# Nanobody swaps against L-2-amino-thiazoline-4-carboxylic acid hydrolase

The target is L-2-amino-thiazoline-4-carboxylic acid hydrolase from Eubacteriales.

Target sequence: MEKKIKSYKKIYRKALEKAGLGDIDAKVEAFAARLSEMYASDNFKKHNVYPSTSTPHVYAVIAMCLELKEFGFSGSEIMDIVNSGFEAGRAFFNVIIAIINTLPNSFDIARKWNIGDHEKRVTDGSITYAYFNVTRDKVEYSISKCMYVEMFETYGIRPLCKIFCNTDTRAYSGLTRHVKFIRHSDLSDGPACYDEVIRKC

Starting nanobody, numbered sequentially: QVQLVESGGGLVQAGGSLRLSCAASGSTSILDFMGWYRQAPGKQRDFLAVILSGGTTIYADSVKGRFTISRDNAKNTAYLQMNSLKVEDTAVYYCAADRGRYEGLTYWGQGTQVTVSS

In silico complex, binder last:
């Protein structure tokens, strides 16, 4: 756990620097102390049982959110600050998405990606789908329960789970040649997620 | 967290072959992408190949036909078979992995040196 905490300290430090906050050393140490306590908690032990979900990573994000909330930032400000700390770590993913976007079969790759992810999440129980429908030209699903949302709700910050919901939107923003992604609702501020992944010709 | 360890680098004669391995440890069941980059002295990291969890492979044009990426999902290990090596393939080779769209965090190995001598 100490190696994980050191990695997240670097990310959080970068987020605080980009936000122009003072007393960064003290704030980073307060974050590390909080995360250490959260990793030792019964909540973490209960939640760290889903192989398809990186619970230590989710908890690090929750800890950042809780610290920033104590500084009086709004939900949208917290999301921006946290995302800014992770931006450098997204370069590999962004390159791969850009390459996939050049391929004539990029929708078929995205379709297979959704099918595989659905199988993993159902198998370990991390996500409960109200439905999951796949055709040659569309993936369509509704999620009624998601462990990412449950983890945020346990710490009283469910709306901030949108940090994780937005990773889908970011991914699909790079896949526009043959894929259209529509998110009609999400679990951060409502009872269900409803998504469509549609083939573009 | 995911930890990546590369192996199989070294010195090889031009025209020779090497097989690189990248073993992933930690919470690894959702590694959607596993891939290889390289960095020659004074250059940026160059994409080489990626394999998705479903088996889809993508190659940079510069290595297509010479390099083959594969993975063993049971071992959470990716492999790069490098054939017909050239002096210009000399670089530090990095493994990368990503959990895909849900976490947006790329994990990198420390790199393994490949040196191709004429």
């Amino acid at each position: 756990m100490e190696k994980k905490i050191k990695s997240y300290k670097k990310i959080y430090r970068k987020a605080l620097e980009k936000a122009g906050l003072g007393d960064i050393d003290a704030k980073v140490e307060a974050f590390a102390a909080r995360l250490s306590e959260m990793y030792a908690s019964d909540n973490f032990k209960k939640h760290n049982v889903y192989p398809s979900t990186s619970t230590p990573h989710v908890y690090a994000v929750i800890a950042m959110c809780l610290e920033l909330k104590e500084f009086g930032f709004s939900g949208s400000e917290i999301m921006d600050i946290v995302n800014s700390g992770f931006e450098a770590g997204r370069a590999f993913f962004n390159v791969i998405i850009a390459i996939i976007n050049t391929l004539p079969n990029s929708f078929d790759i995205a379709r297979k990606w959704n099918i595989g992810d659905h199988e993993k999440r159902v198998t370990d129980g991390s996500i409960t789908y109200a439905y999951f429908n796949v055709t040659r030209d569309k993936v369509e699903y509704s999620i009624s329960k998601c462990m990412y949302v449950e983890m945020f709700e346990t710490y009283g910050i469910r709306p901030l789970c949108k940090i994780f919901c937005n990773t889908d939107t970011r991914a699909y923003s790079g896949l526009t040649r043959h894929v259209k992604f529509i998110r009609h609702s999400d679990l951060s501020d409502g009872p269900a997620c409803y998504d469509e992944v549609i083939r573009k010709c | 967290q995911v930890q990546l360890v590369e192996s199989g680098g070294g010195l090889v004669q031009a025209g020779g072959s090497l097989r690189l391995s990248c073993a992933a440890s930690g919470s690894t069941s959702i590694l959607d992408f596993m891939g290889w980059y390289r960095q020659a002295p004074g250059k940026q990291r160059d994409f080489l190949a990626v394999i998705l969890s479903g088996g889809t492979t993508i190659y940079a044009d510069s290595v297509k036909g010479r390099f083959t990426i594969s993975r063993d999902n049971a071992k959470n290990t990716a492999y790069l078979q490098m054939n017909s090596l050239k002096v210009e393939d000399t670089a530090v080779y990095y493994c990368a992995a990503d959990r895909g769209r849900y976490e947006g965090l790329t994990y990198w190995g420390q790199g393994t040196q490949v040196t191709v001598s004429s």

All structures and outcomes here are computed predictions, not measurements.

## CDR1 and CDR3

Trial 1 makes the binder swap I30R in CDR1, where isoleucine only grazes target K120. Computed binding goes down, and the starting design remains the incumbent. The arginine rests against target P51 and S52 but brings positive charge near K120, which loses its salt bridge to binder D32. Repulsion is a likely cause.

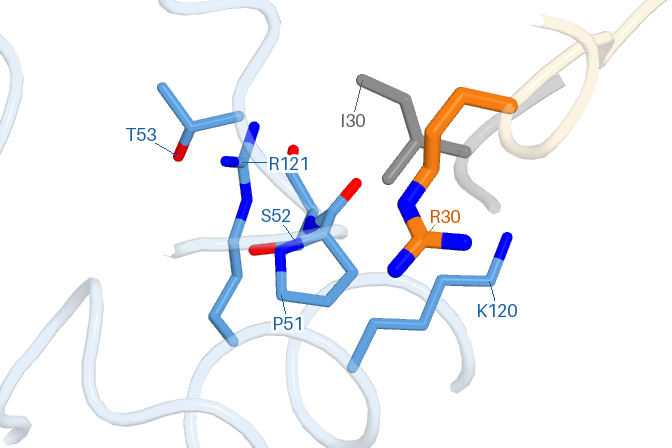
I30R near target P51, S52 and K120, with the old side chain gray, the new one orange and target residues blue. Each close-up shows one of several predicted models, with close polar atoms joined by dashes; some don't hold up in repeat predictions, and the text doesn't count them.

Trial 2 tries G104Q in CDR3, where glycine brushes target G89 and R90. The calculation favors it, and Q104 joins the incumbent. The glutamine lies against target F93 and T167 and hydrogen-bonds to the T167 backbone, probably filling space that glycine leaves empty.

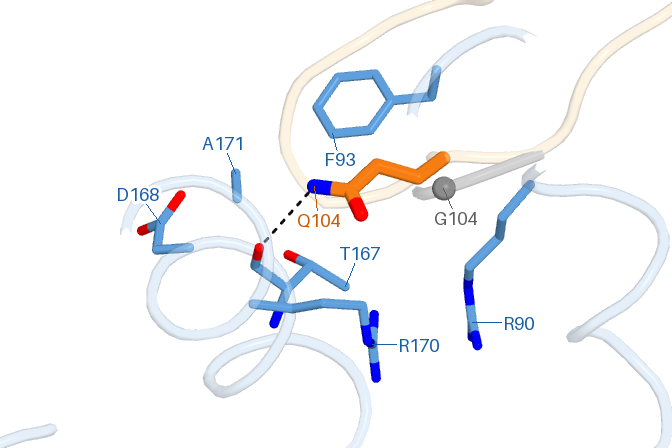
G104Q with target R90, F93 and T167.

Trial 3 combines R99Y+R101Y+Y102F. Binder R99 touches target S54, binder R101 forms salt bridges with target D117 and D168, and binder Y102 meets target R121, Y148 and F164. The set is computed to be unfavorable. Y99 finds no stable partner, F102 keeps only Y148, and Y101 hydrogen-bonds to D168 without the salt bridges. Losing that charge pairing may matter, though the swaps are not separated.

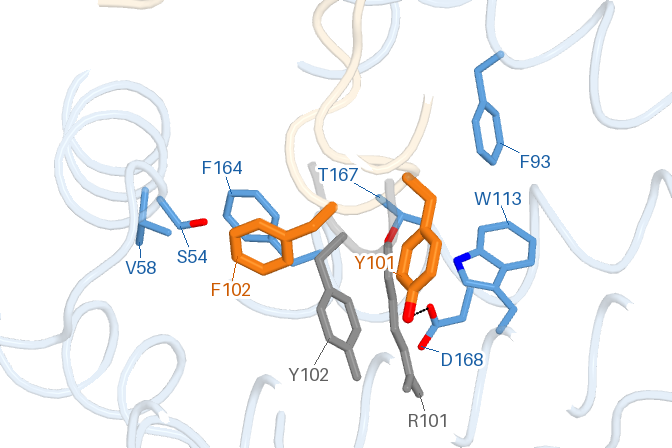
R101Y+Y102F with target F93, W113, F164 and D168.

Trial 4 makes R99Q alone, changing the side chain that rests on target S54. Computed binding is about level, so R99 stays. The glutamine only skims target T53 and K120, suggesting that the S54 contact contributes little.

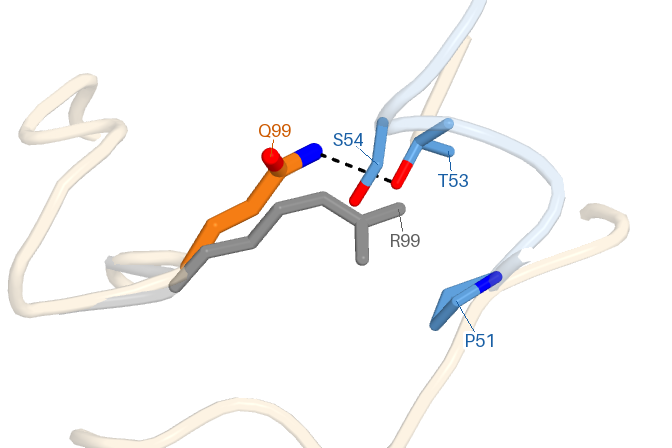
R99Q with target P51, T53 and S54.

Trial 5 is F33L+D98Y+L105A. Binder F33 and D98 both lie against target F92 and F93, while binder L105 touches target H57 and G89. Computed binding drops sharply. L33 and Y98 keep the same partners, but A105 loses H57, and binder D32 loses its hydrogen bond to target W113. A poorer fit around the target's rings is plausible, with no single swap identifiable as the cause.

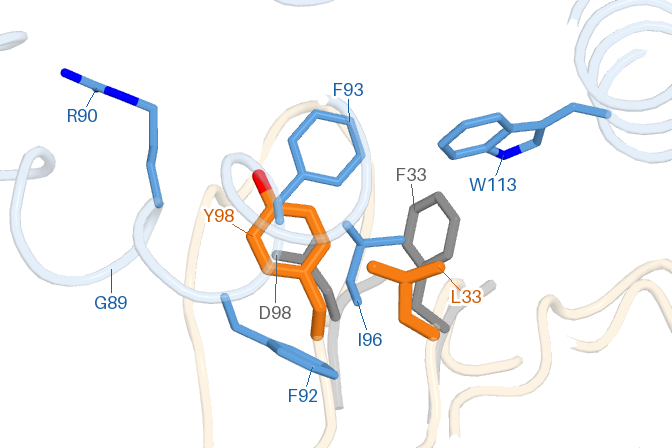
F33L+D98Y with target F92, F93, I96 and W113.

Trial 6 returns to the arginine beside target S54 with R99L. The calculation is essentially indifferent, and the incumbent stands. Leucine makes only glancing contact with target S54 and K120. With both polar and hydrophobic replacements tolerated, this position appears peripheral.

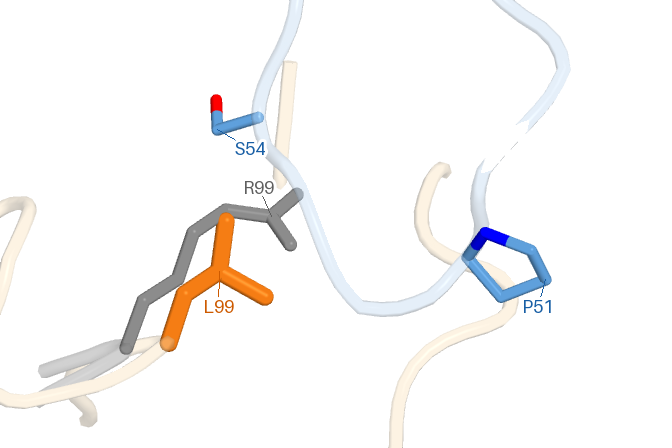
R99L with target P51 and S54.

## Around the target's G89–R90 loop

Trial 7 introduces T106D. The threonine hydrogen-bonds to the backbone of target G89 and leans on target F92. Computed binding goes up, and D106 is carried forward. It keeps the backbone pairing with G89, touches target R90, and hydrogen-bonds to the backbone of target A91, F92 and F93. A small polar side chain without threonine's branching methyl may suit this helix start, although the added bonds need not be the cause.

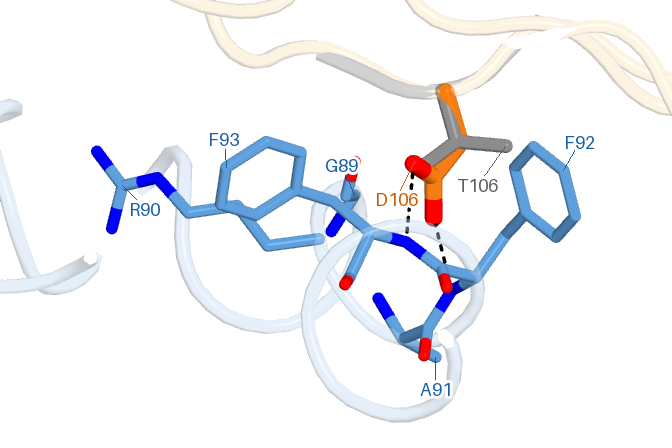
T106D with target G89, R90, A91, F92 and F93.

Trial 8 applies L52F+E103A+L105M. Binder L52, in CDR2, scarcely reaches target I109. Binder E103 hydrogen-bonds to target Y148 and the S54 backbone, and binder L105 touches target I11, H57, F86 and G89. The combination is computed to be favorable, and all three enter the incumbent.

F52 now presses against target I96 and I109, while M105 retains I11, H57 and F86. A103 gives up the glutamate's bonds, but its backbone bonds to target R90, which also gains a salt bridge with binder D98. Fuller hydrophobic packing or better engagement of R90 could explain the gain.

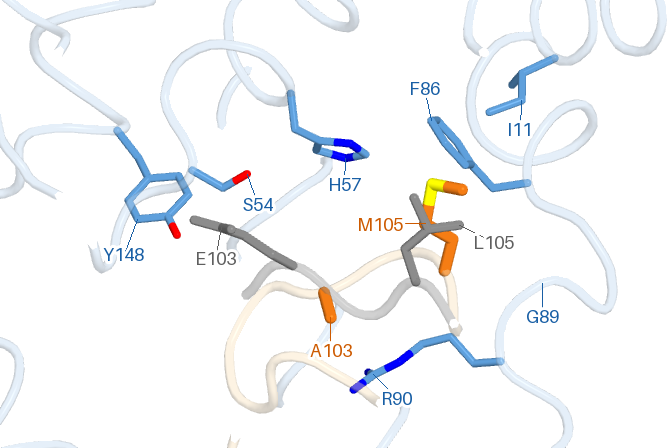
E103A+L105M with target I11, H57, F86, R90 and Y148.

Trial 9 tests Q104H. In the incumbent, the glutamine hydrogen-bonds to target H57 and touches target F86 and F164. Computed binding hardly moves, so Q104 remains. Histidine preserves those contacts and adds target I163 and T167. Why these bring no benefit is unclear.

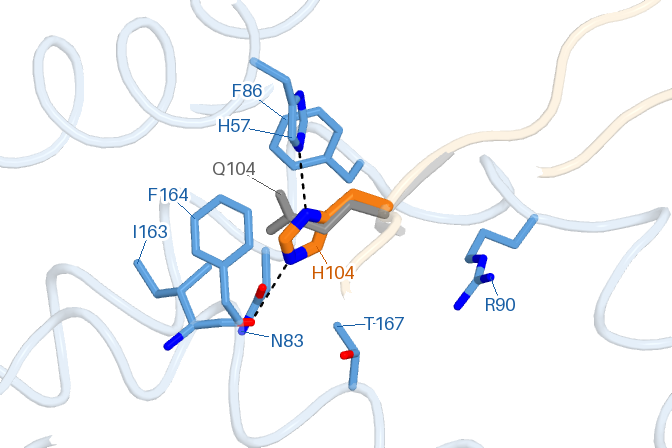
Q104H with target H57, F86, I163, F164 and T167.

## The F92 patch and the CDR3 contacts

Trial 10 makes G35V at a CDR1 glycine just within reach of target F92. The calculation strongly disfavors it. No reliable bound arrangement emerges, so there are no new contacts to interpret. Valine may crowd the space that F92 occupies.

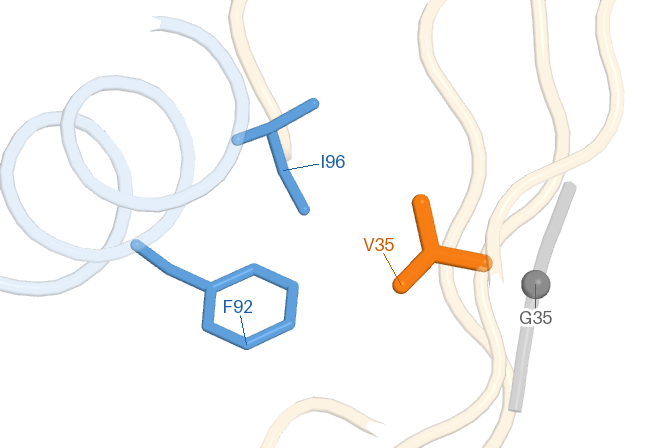
G35V with target F92 and I96.

Trial 11 groups R101L+Y102P+A103Q. Binder R101 pairs with target D117 and D168, binder Y102 rests on target Y148 and F164, and the binder's A103 backbone bonds to target R90. Computed binding falls. L101 meets target F93 and W113, P102 keeps the tyrosine's partners, and Q103 bonds to Y148. However, the arginine's salt bridges disappear, as does the one between binder D98 and target R90. Those losses probably outweigh the new packing.

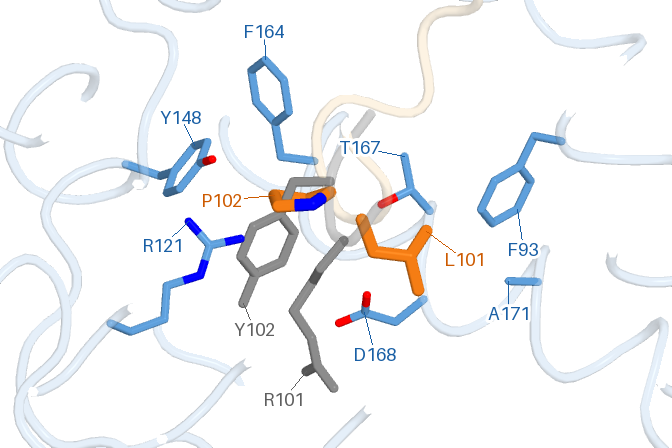
R101L+Y102P with target F93, Y148, F164 and D168.

Trial 12 tries D106S, replacing the aspartate now bonded to the backbone of target A91 and F92. The computed result is roughly a tie, and D106 stays. Serine retains only the backbone pairing with target G89. The aspartate's charge and extra bonds therefore seem dispensable, and its advantage over threonine may be one of shape.

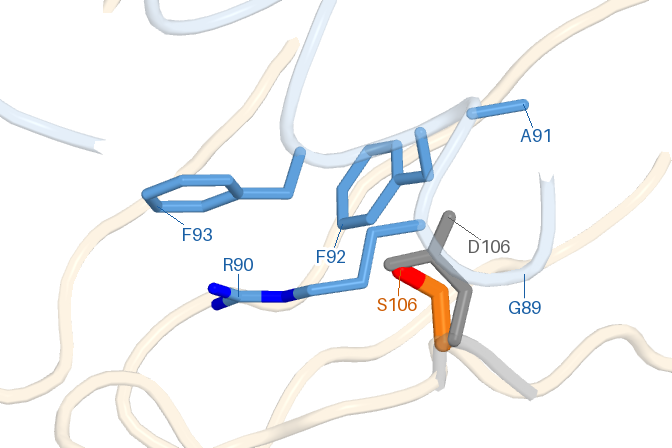
D106S with target G89, R90, A91 and F92.

Trial 13 combines F33L+D98N+R101P. Binder F33 touches target F92, F93, I96 and W113, binder D98 pairs with target R90, and binder R101 with target D117 and D168. The set is computed to be highly unfavorable. L33 loses I96 and W113, while N98 and P101 touch aromatic residues but form no salt bridges. Reduced packing and lost charge pairing may compound each other.

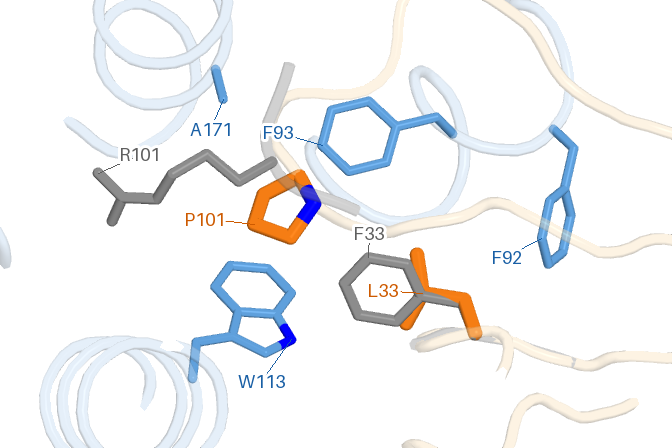
F33L+R101P with target F92, F93 and W113, the old binder laid onto the new pose.

Trial 14 isolates R101P. Besides its salt bridges, the arginine hydrogen-bonds to target N114 and Y141. Computed binding goes down, though less steeply than in trial 13. Proline still touches target W113 and D117 but makes none of those polar bonds, and it may also constrain the loop. This suggests that R101 matters in itself, and that F33L, D98N or both add a further cost.

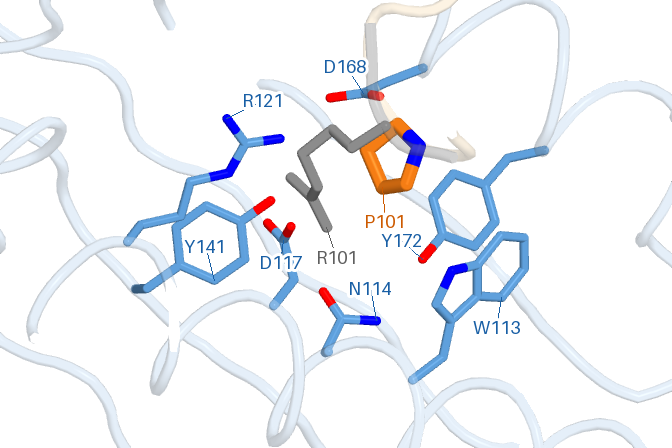
R101P with target W113, N114, D117, Y141 and D168.

## The CDR2 flank

Trial 15 makes G54L, where the glycine backbone hydrogen-bonds to target K112. Computed binding holds about steady, and G54 is retained. Leucine lies against target K112 and G116 without that bond, perhaps an even trade.

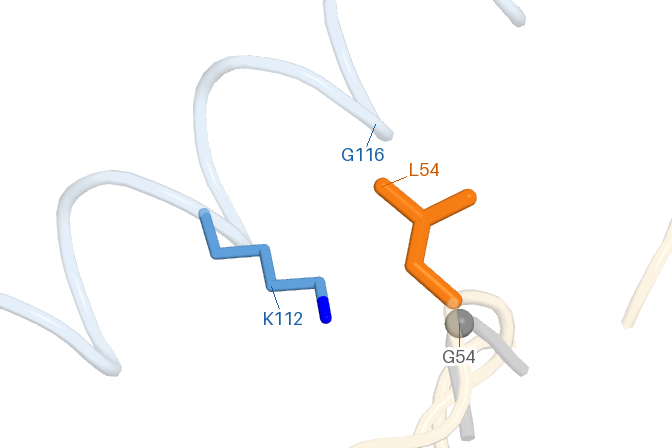
G54L with target K112 and G116.

Trial 16 tests I58R at an isoleucine resting on target I100. The swap is heavily disfavored by the calculation. Arginine contacts target I99 instead, and binder Q1 and D32 lose their hydrogen bonds to target S7 and W113, respectively. A charge on this hydrophobic surface probably displaces the binder.

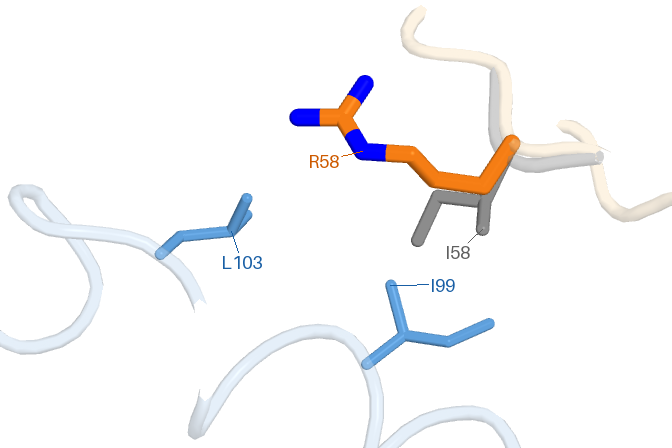
I58R with target I99 and L103, the old binder laid onto the new pose.

## The whole interface

The best design carries L52F+E103A+G104Q+L105M+T106D. Its computed binding is far above that of the start, and its interface is predicted with confidence.

Final sequence: QVQLVESGGGLVQAGGSLRLSCAASGSTSILDFMGWYRQAPGKQRDFLAVIFSGGTTIYADSVKGRFTISRDNAKNTAYLQMNSLKVEDTAVYYCAADRGRYAQMDYWGQGTQVTVSS

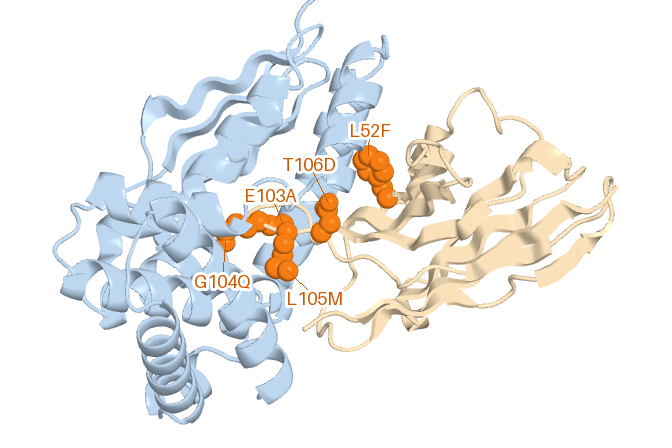
The final complex, with the target pale blue, the binder pale orange and side chains that differ from the start as orange spheres.

The predictions favor a hydrophobic binder face over the target helix bearing F92, F93, I96, I99 and I100. Binder F33, Y37, F47, V50, F52, I58 and W108 supply it, with glycine at 35 apparently leaving room for target F92.

In the binder's CDR3, they favor arginine at 101 to pair with target D117 and D168, glutamine or histidine over glycine at 104, and aspartate or serine at 106. Binder F52, A103 and M105 are supported only as a group, and the case for keeping F33 and D98 also rests on combined swaps. Binder positions 54 and 99 tolerate the single swaps tried.

The calculation disfavors arginine at binder position 30, near target K120, and especially at 58, on the hydrophobic helix. It also argues against added bulk at 35 and against giving up the salt bridges of R101.